The most distinctive residue of this site is a phenylalanine on a target helix, an exposed aromatic ring that a two-helix binder can reach from both of its helices at once. The target is the Tail assembly chaperone, a protein of the kind that helps build the tails of bacteriophages. The binder is a minibinder of 65 residues. Every structure discussed here is a prediction, and every effect on binding is likewise a computational call, resting on how a structure prediction model scored the interface; nothing was measured.

The target sequence: MPVMKKEIELDDGRKIWVRQASGMERLKITNIQGKAFRKMRHAGSPEDWTDEQNEEFALIVDEMGGGIESQISTWVPPCILDEDIDPNMLTFDELNTILQFVRGDDTEGSVPFQSSS
The starting binder: MTKEEREIVMKAYLEAFDEFNKLLTLGAIVDHKVKDEKLKKKLRNIIFEQQKKVFSIIMKLDDLL

Here is the predicted structure of the unmutated complex.
């Protein structure tokens, strides 16, 4: 499946190019999340988890780097194709919009990306 | 399980993680944008109940692999 890119408009009107995460990059996060699920095998079916077990899982995902903030910090910077953009200066809304494309949740308006380097 | 059947289960497993991640994004949006604390708690509970259904699917598919 080809990696796509698209132009995303920032809150201040600037337009930047962003690519999707590669298959290998996506596998890193999925593997972390899968390990978090395996750590909860002792708790049985999630539908039967206690409130303490619900919180235990949330903490495990966050600690292992599978949560949304870790996805933003890990996936977004490598996928911003404009080198003069500092990800630390982007708003949450901008970062979340970028992450949705990076993760493959929104592909409308995208075109094939081919790395020249 | 045949090799073809394993690939189908693996695809379903990866797709379940996509749904899990969409729900994480929705939760983050609620946390950052909803100001009414009563509505925020209600929305988080709705989202979490859906996440638990996805969790159950992920765990069942993982057991097959």
């Amino acid at each position: 499946m080809p990696v796509m890119k698209k132009e995303i408009e920032l809150d201040d009107g600037r337009k930047i190019w962003v690519r999707q995460a590669s298959g290998m990059e996506r596998l890193k996060i999925t593997n972390i999340q899968g390990k978090a699920f395996r750590k909860m095998r002792h708790a049985g079916s999630p539908e039967d988890w206690t409130d303490e077990q619900n919180e235990e899982f949330a903490l495990i995902v966050d600690e292992m780097g599978g949560g949304i903030e870790s996805q933003i910090s890990t996936w977004v910077p490598p996928c911003i194709l404009d080198e003069d953009i500092d990800p630390n200066m982007l708003t949450f809304d901008e970062l979340n919009t970028i992450l949705q494309f990076v993760r493959g949740d929104d592909t409308e308006g995208s075109v094939p990306f081919q790395s020249s380097s | 399980m045949t090799k073809e059947e394993r690939e189908i289960v693996m695809k379903a497993y990866l797709e379940a993680f996509d749904e899990f991640n969409k729900l994480l994004t929705l939760g983050a949006i609620v946390d950052h944008k909803v100001k009414d604390e009563k509505l925020k708690k209600k929305l988080r509970n709705i989202i979490f109940e859906q996440q638990k259904k996805v969790f159950s699917i992920i765990m069942k598919l993982d057991d097959l692999l």

The phenylalanine is the target's F37. In the starting model, F17 and F20 of the binder's helix 1 and F55, I58 and M59 of its helix 2 all lay against it. Around this greasy center sat a polar rim. The binder's N21 and T25 reached the target's Q33, Q71 and R103, K33 paired with D93, and D62 and D63 paired with R38 and R41. Farther along helix 1, A28 and H32 touched the target's F92. On helix 2, F55 also met P46, W49 and F57. With that map in mind, each trial below can be treated as a small guessing exercise: read the mutation, predict its effect, then read on.

Trial 1 was G27K, in helix 1. In comparison to the starting design, the binder carrying G27K showed a predicted gain in affinity for the target, and it became the running best. Neither the old glycine nor the new lysine had a steady contact with the target, and T25 even lost its touch on Q100. The contacts therefore do not explain the gain. One plausible inference is that it came from the binder itself, since glycine is a poor helix former and lysine a good one.

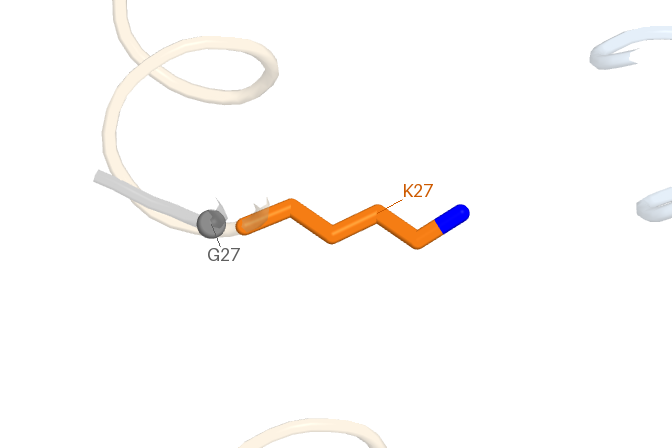
Close-up of G27K, with the old side chain in gray and the new one in orange (target residues are blue in these views, but none is close enough to be drawn here). The close-ups each come from a single predicted structure, whose polar contacts are dashed; some don't hold up in repeat predictions, and the text doesn't count them.

Trial 2 was F17Y, in helix 1 where it faces F37. What F17Y produced, where the target is concerned, was unaltered binding by prediction, so the running best stayed as it was. F17 had rested against T30, Q33, G34 and F37. Y17 kept the first three and lost F37, while T25 regained Q100. The likely reason for so little change is that tyrosine keeps the aromatic ring and adds only a hydroxyl.

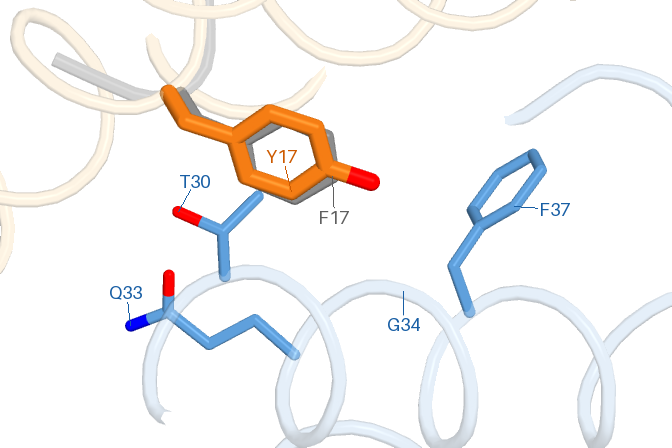
Close-up of F17Y beside the target's T30, Q33, G34 and F37.

Trial 3 was T25D, on helix 1 near the target's R103. Given T25D, the binder was predicted to bind the target better, and the mutation was carried forward. T25 had made a hydrogen bond to R103; D25 made a salt bridge with it instead. Some neighbors shifted too: L14 gained T30, L24 gained G65 and K33 gained F92, while F20 lost Q33, N21 lost its hydrogen bond to Q71 and A28 lost F92. The simplest inference is that a negative charge suits the positive R103 better than a neutral hydroxyl does.

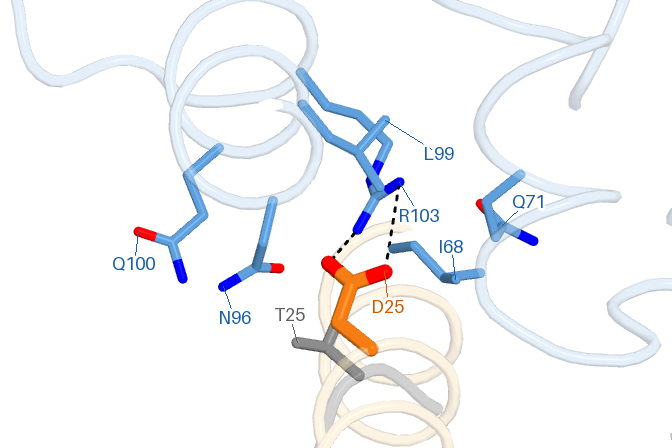
Close-up of T25D near the target's I68, Q71, N96, L99, Q100 and R103.

Trial 4 was A28N, in helix 1. Under A28N, the predicted affinity of the binder did not move, and the running best was kept. A28 had touched I68, whereas N28 touched G67. Elsewhere D18 gained a salt bridge with the target's R26, and Q51 let go of F57. One small contact replaced another, which may be why the larger, polar side chain made no difference.

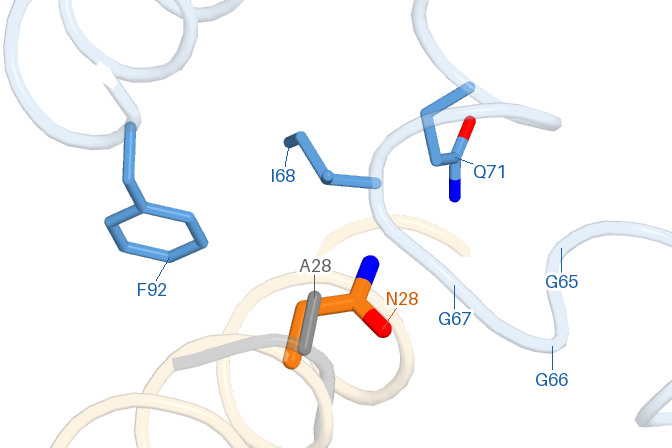
Close-up of A28N near the target's G65, G66, G67, I68, Q71 and F92.

Trial 5 was K33Y, near the far end of helix 1. This binder was predicted to bind as strongly as the running best, which therefore did not change. K33 had lain against F92 and held a salt bridge with D93. Y33 still lay against F92 and made a hydrogen bond to D93 in place of the salt bridge. D18 paired with R26 and A28 touched F92, while the hydrogen bond from N21's backbone to R103 and Q51's contact with F57 disappeared. Presumably tyrosine held its own because it offers both a ring for F92 and a polar group for D93.

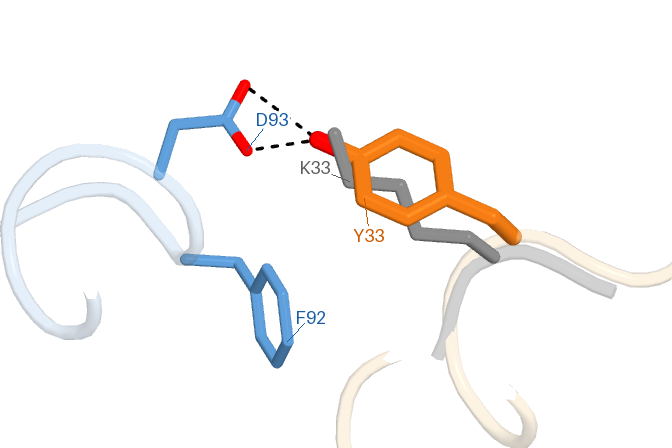
Close-up of K33Y beside the target's F92 and D93.

Trial 6 was F17I, a return to the position facing F37. In comparison to the running best, the binder carrying F17I showed a predicted loss of affinity for the target, and it was not carried forward. F17 had covered T30, Q33, G34 and F37; I17 kept only T30. Around it, Y13 lost a hydrogen bond to R38, L14 lost T30 and N21 lost its contact with R103. Isoleucine is greasy too, so the inference is that the missing piece was the broad, flat ring.

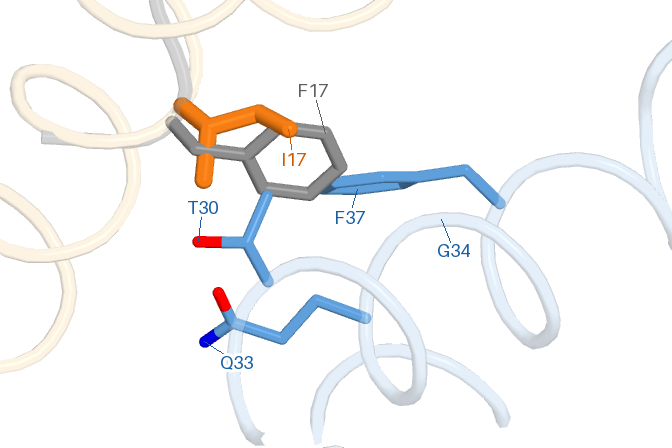
Close-up of F17I beside the target's T30, Q33, G34 and F37.

Trial 7 was F17H+F55Y, one mutation on each helix. What F17H+F55Y produced, where the target is concerned, was tighter predicted binding, and the pair became part of the running best. H17 kept T30, Q33 and F37, gave up G34 and added a hydrogen bond to Q33. On helix 2, F55 had touched F37, M40, W49 and F57; Y55 held all of these and added P46. M59 gained R38, while Y13 lost its hydrogen bond to R38 and Q51 lost F57. Both new side chains kept an aromatic ring and added polarity, which may be what helped, but the two arrived together and this trial cannot say which mattered.

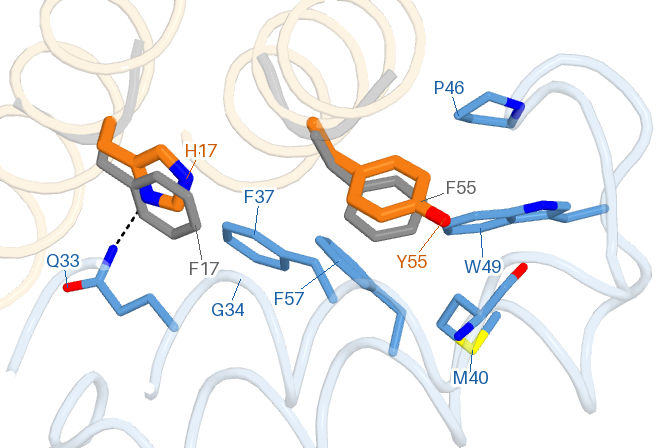
Close-up of F17H and F55Y beside the target's Q33, G34, F37, M40, P46, W49 and F57.

Trial 8 was H17F+Q51E, which put phenylalanine back at position 17 and changed a helix 2 residue as well. Given H17F+Q51E, the binder was predicted to bind the target no differently, so H17 and Q51 stayed in the running best. F17 recovered G34 but lost the hydrogen bond to Q33. At position 51, both the old and the new side chain made only marginal contact with F57 and V61. F20 lost F57, and D25 now had a like charge, the target's D105, close by. The result suggests that histidine and phenylalanine are near equals here, though Q51E clouds the comparison.

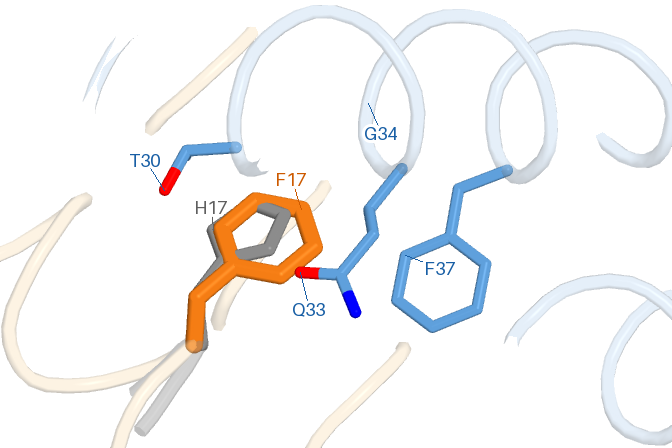
Close-up of H17F beside the target's T30, Q33, G34 and F37.

Trial 9 was L24M, in helix 1. Under L24M, the predicted affinity did not move, and L24 was kept. L24 had rested against Q71; M24 turned to V61 and G65 instead, and Y13 picked up T30. The two side chains are similar in size and greasiness, which probably accounts for the even result.

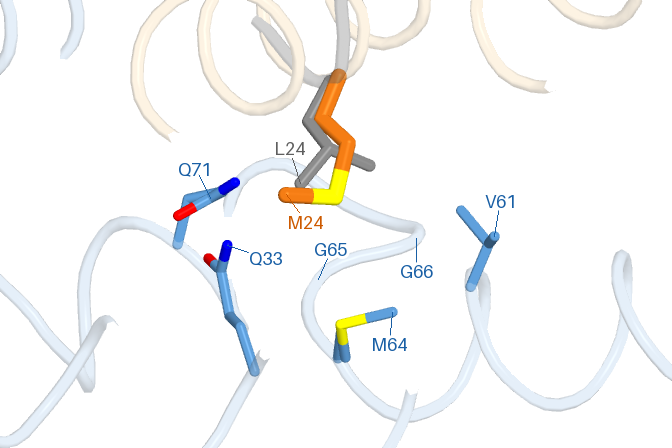
Close-up of L24M near the target's Q33, V61, M64, G65, G66 and Q71.

Trial 10 was H17V+D62E, one mutation on each helix. This binder was predicted to bind far more weakly than the running best, and neither mutation was kept. Before the change, H17 touched T30, Q33 and F37 and was hydrogen bonded to Q33, while D62 held salt bridges with R38 and R41. Afterwards the model could not settle on a trustworthy placement of the binder, so there are no new contacts to interpret. Glutamate keeps the charge of aspartate while valine discards the ring, which makes H17V the likelier culprit, but the trial does not separate them.

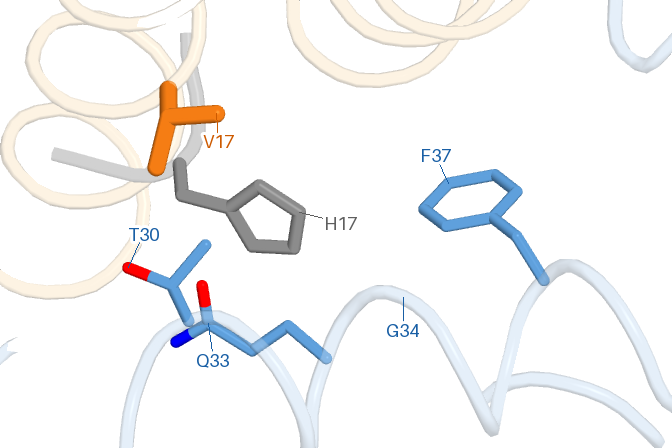
Close-up of H17V beside the target's T30, Q33, G34 and F37.

Trial 11 was A28P, in the middle of the contact face of helix 1. In comparison to the running best, the binder carrying A28P showed a predicted loss of affinity for the target, and A28 stayed. A28 had touched F92; P28 touched I68 instead. That swap looks minor. The more likely reason is that proline disrupts the regular hydrogen bonding of a helix, a problem that asparagine at the same position did not bring.

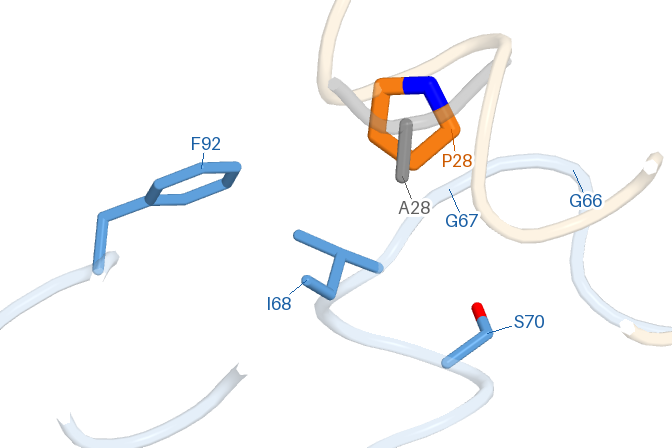
Close-up of A28P near the target's G66, G67, I68, S70 and F92.

Trial 12 was I29M, next door on helix 1. What I29M produced, where the target is concerned, was unaltered predicted binding, and the running best stood. I29 had lain against F92, while M29 only grazed F92 and N96. One greasy side chain had replaced another of similar bulk, and the weakened contact with F92 apparently cost little.

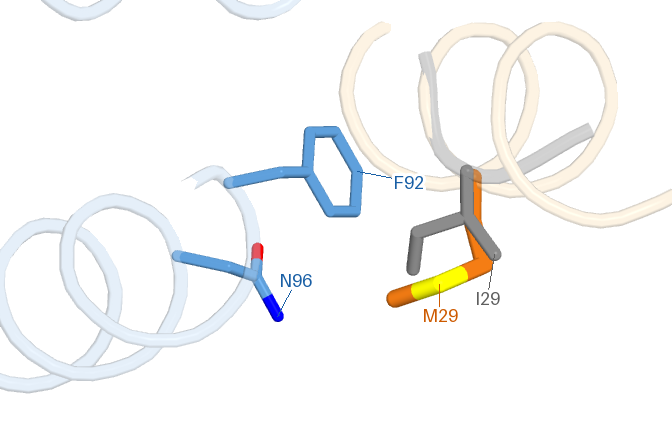
Close-up of I29M beside the target's F92 and N96.

Trial 13 was I58F, on helix 2 and facing F37. Given I58F, the binder was predicted to bind the target worse, and I58 was retained. Both the old and the new side chain lay against F37. Y13 gained a hydrogen bond to R38, but H17 lost its own contact with F37. Perhaps the bulkier ring crowded a spot that H17 also uses; the contacts hint at this without proving it.

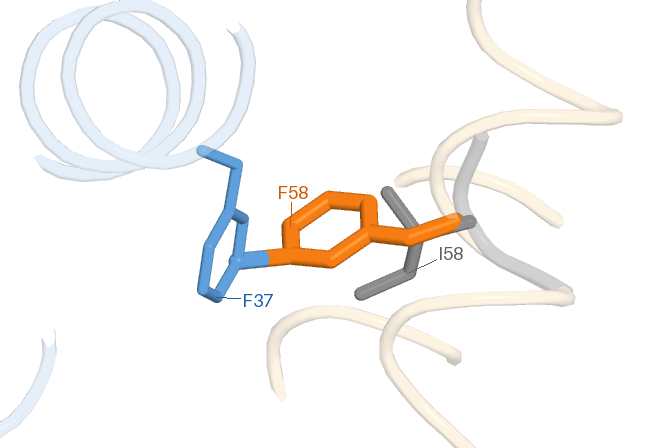
Close-up of I58F beside the target's F37.

Trial 14 was M59R, one residue further along helix 2. Under M59R, the predicted affinity did not move, and M59 was kept. M59 had rested against F37, R38 and R41. R59 gave up that greasy contact, and its side chain made hydrogen bonds to the backbone of M40, R41 and A43. The polar contacts seem to have paid for the nonpolar ones they replaced.

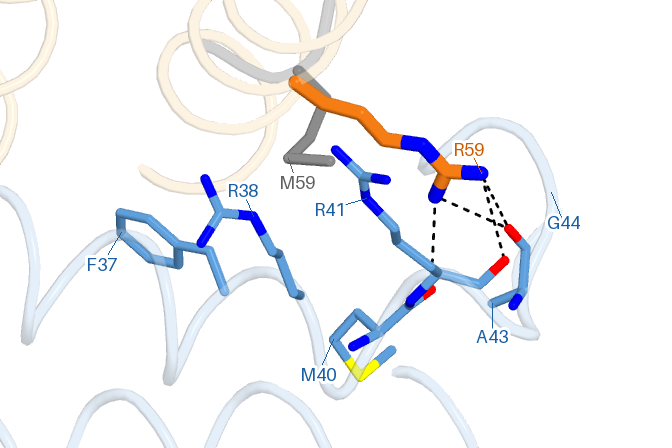
Close-up of M59R near the target's F37, R38, M40, R41, A43 and G44.

Trial 15 was L14I, toward the start of helix 1. This binder was predicted to bind as strongly as the running best, so L14 remained. L14 had touched T30, whereas I14 touched R26. Y13 took up T30, and D18 gained a salt bridge with R26. Leucine and isoleucine are the same size and equally greasy, so an even result is unsurprising.

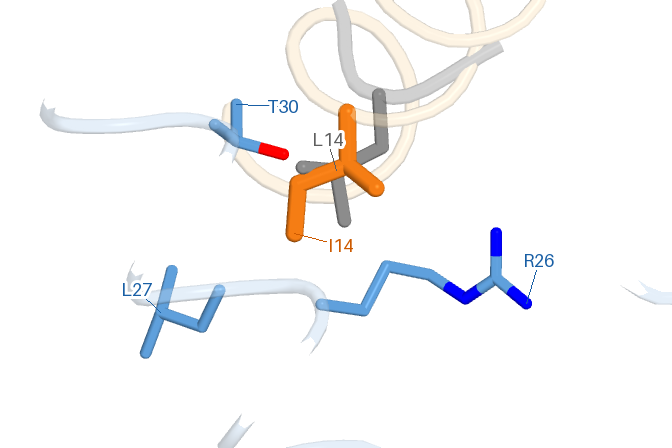
Close-up of L14I near the target's R26, L27 and T30.

Trial 16 was L24Y+D25A, two neighbors on helix 1. In comparison to the running best, the binder carrying L24Y+D25A showed a predicted loss of affinity for the target, and both mutations were dropped. Y24 reached more of the target than L24 had: it kept Q71, added V61, M64 and G65, and its side chain made a hydrogen bond to the backbone of V61. A25, by contrast, merely brushed R103, where D25 had held a salt bridge. D18 gained R26 and F48 lost N54. Losing the charge opposite R103 is the likelier cause, though the pair was never split.

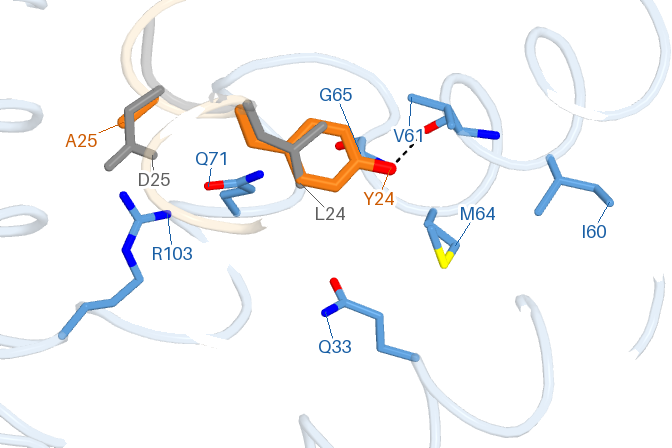
Close-up of L24Y and D25A near the target's Q33, I60, V61, M64, G65, Q71 and R103.

Trial 17 was K22Q+D25L, again on helix 1. What K22Q+D25L produced, where the target is concerned, was much weaker predicted binding, and neither was carried forward. K22 had made only slight contact with R103, and Q22 did little more, grazing R103 and D105. L25 lost the salt bridge with R103 but lay against I68, N96, Q100 and R103. F20 gained Q33, and K52 and S56 gained E47, while L14 lost T30, F20 lost V61 and F48 lost F57. More surface was touched at position 25, yet the prediction fell sharply. A greasy side chain cannot answer the charge of R103, which may be the reason, with the caveat that K22Q came along.

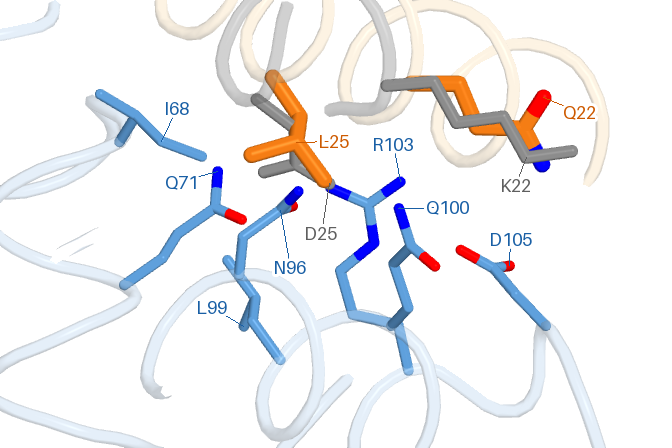
Close-up of K22Q and D25L near the target's I68, Q71, N96, L99, Q100, R103 and D105.

Trial 18 was D25Q, at the same position but on its own. Given D25Q, the binder was predicted to bind the target no differently, and D25 stayed in the running best. The salt bridge with R103 was gone, but Q25 made hydrogen bonds to R103 and N96, including one to the backbone of N96, and rested against N96, L99 and R103. Y13 gained T30, L14 gained L27 and D18 gained R26. It seems that a neutral side chain can serve here if it is polar and long enough to make several hydrogen bonds.

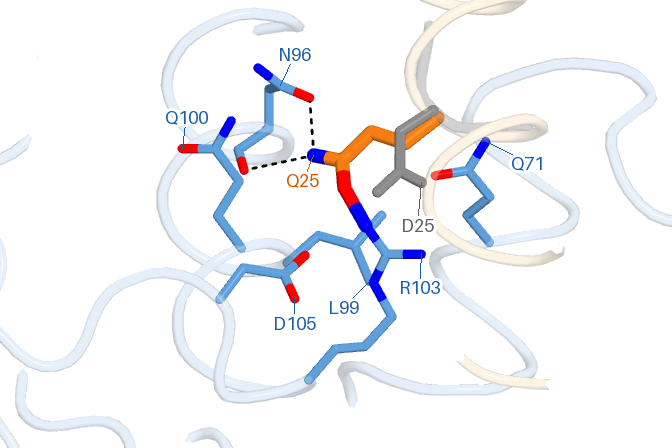
Close-up of D25Q near the target's Q71, N96, L99, Q100, R103 and D105.

Trial 19 was Y13E, near the start of helix 1. Under Y13E, the predicted affinity moved downward, and Y13 was kept. Y13 had made only light contact with T30, G34 and R38, and E13 had no steady contact at all. Two salt bridges appeared elsewhere, D18 with R26 and K22 with D105, without rescuing the prediction. Losing a large aromatic side chain at the edge of the site may be the reason, although such faint contacts explain the drop only in part.

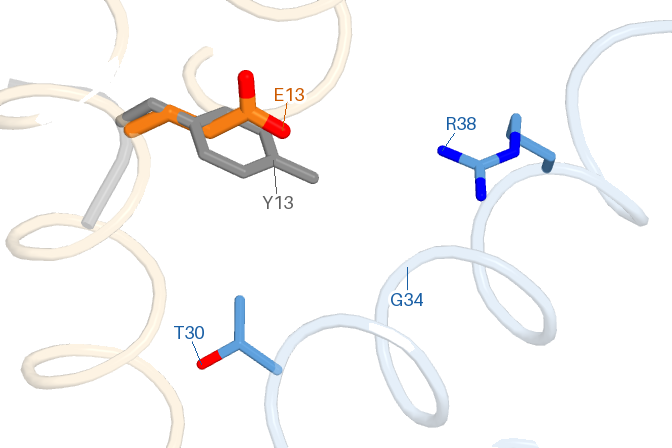
Close-up of Y13E beside the target's T30, G34 and R38.

The best design overall was thus the running best set in trial 7, which carries G27K, T25D, F17H and F55Y. It was predicted to bind far better than the starting design.

The final binder: MTKEEREIVMKAYLEAHDEFNKLLDLKAIVDHKVKDEKLKKKLRNIIFEQQKKVYSIIMKLDDLL

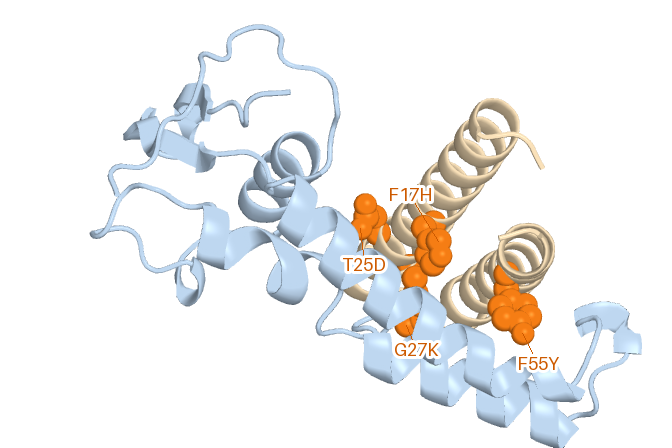
The whole final complex, with the target in pale blue, the binder in pale orange and the side chains that differ from the start shown as orange spheres.

What does this target want from a binder? The predictions favor an aromatic side chain at position 17, against T30, Q33 and F37. Phenylalanine, tyrosine and histidine all served there, isoleucine did worse, and valine did far worse in company with D62E. Across from it, position 58 favors isoleucine over the bulkier phenylalanine. Position 55 favors an aromatic residue that can cover F37, P46, W49 and F57; tyrosine is the choice in the best design, though its own share of the gain was never isolated.

Position 25 should answer R103 with a polar group. Aspartate was predicted to beat threonine, and glutamine matched aspartate, while alanine and leucine each appeared in a weaker pair. Position 33 needs to satisfy both F92 and D93, which lysine and tyrosine did equally well. Positions 14, 24, 29 and 59 were forgiving of the single changes tried, and position 13 favors tyrosine over glutamate. D62 and D63 face R38 and R41 with fitting charges, but neither was tested alone.

The things to avoid, by these predictions, are proline at position 28 within helix 1, a branched aliphatic side chain at position 17, and a purely greasy residue opposite R103. Two habits of reading are also worth keeping. A new contact is not a gain in itself: the salt bridge between D18 and R26 came and went in trials that held level and in trials that fell. And a residue that touches nothing can still matter, as G27K suggested, so the binder's own helices deserve as much care as the surface they present.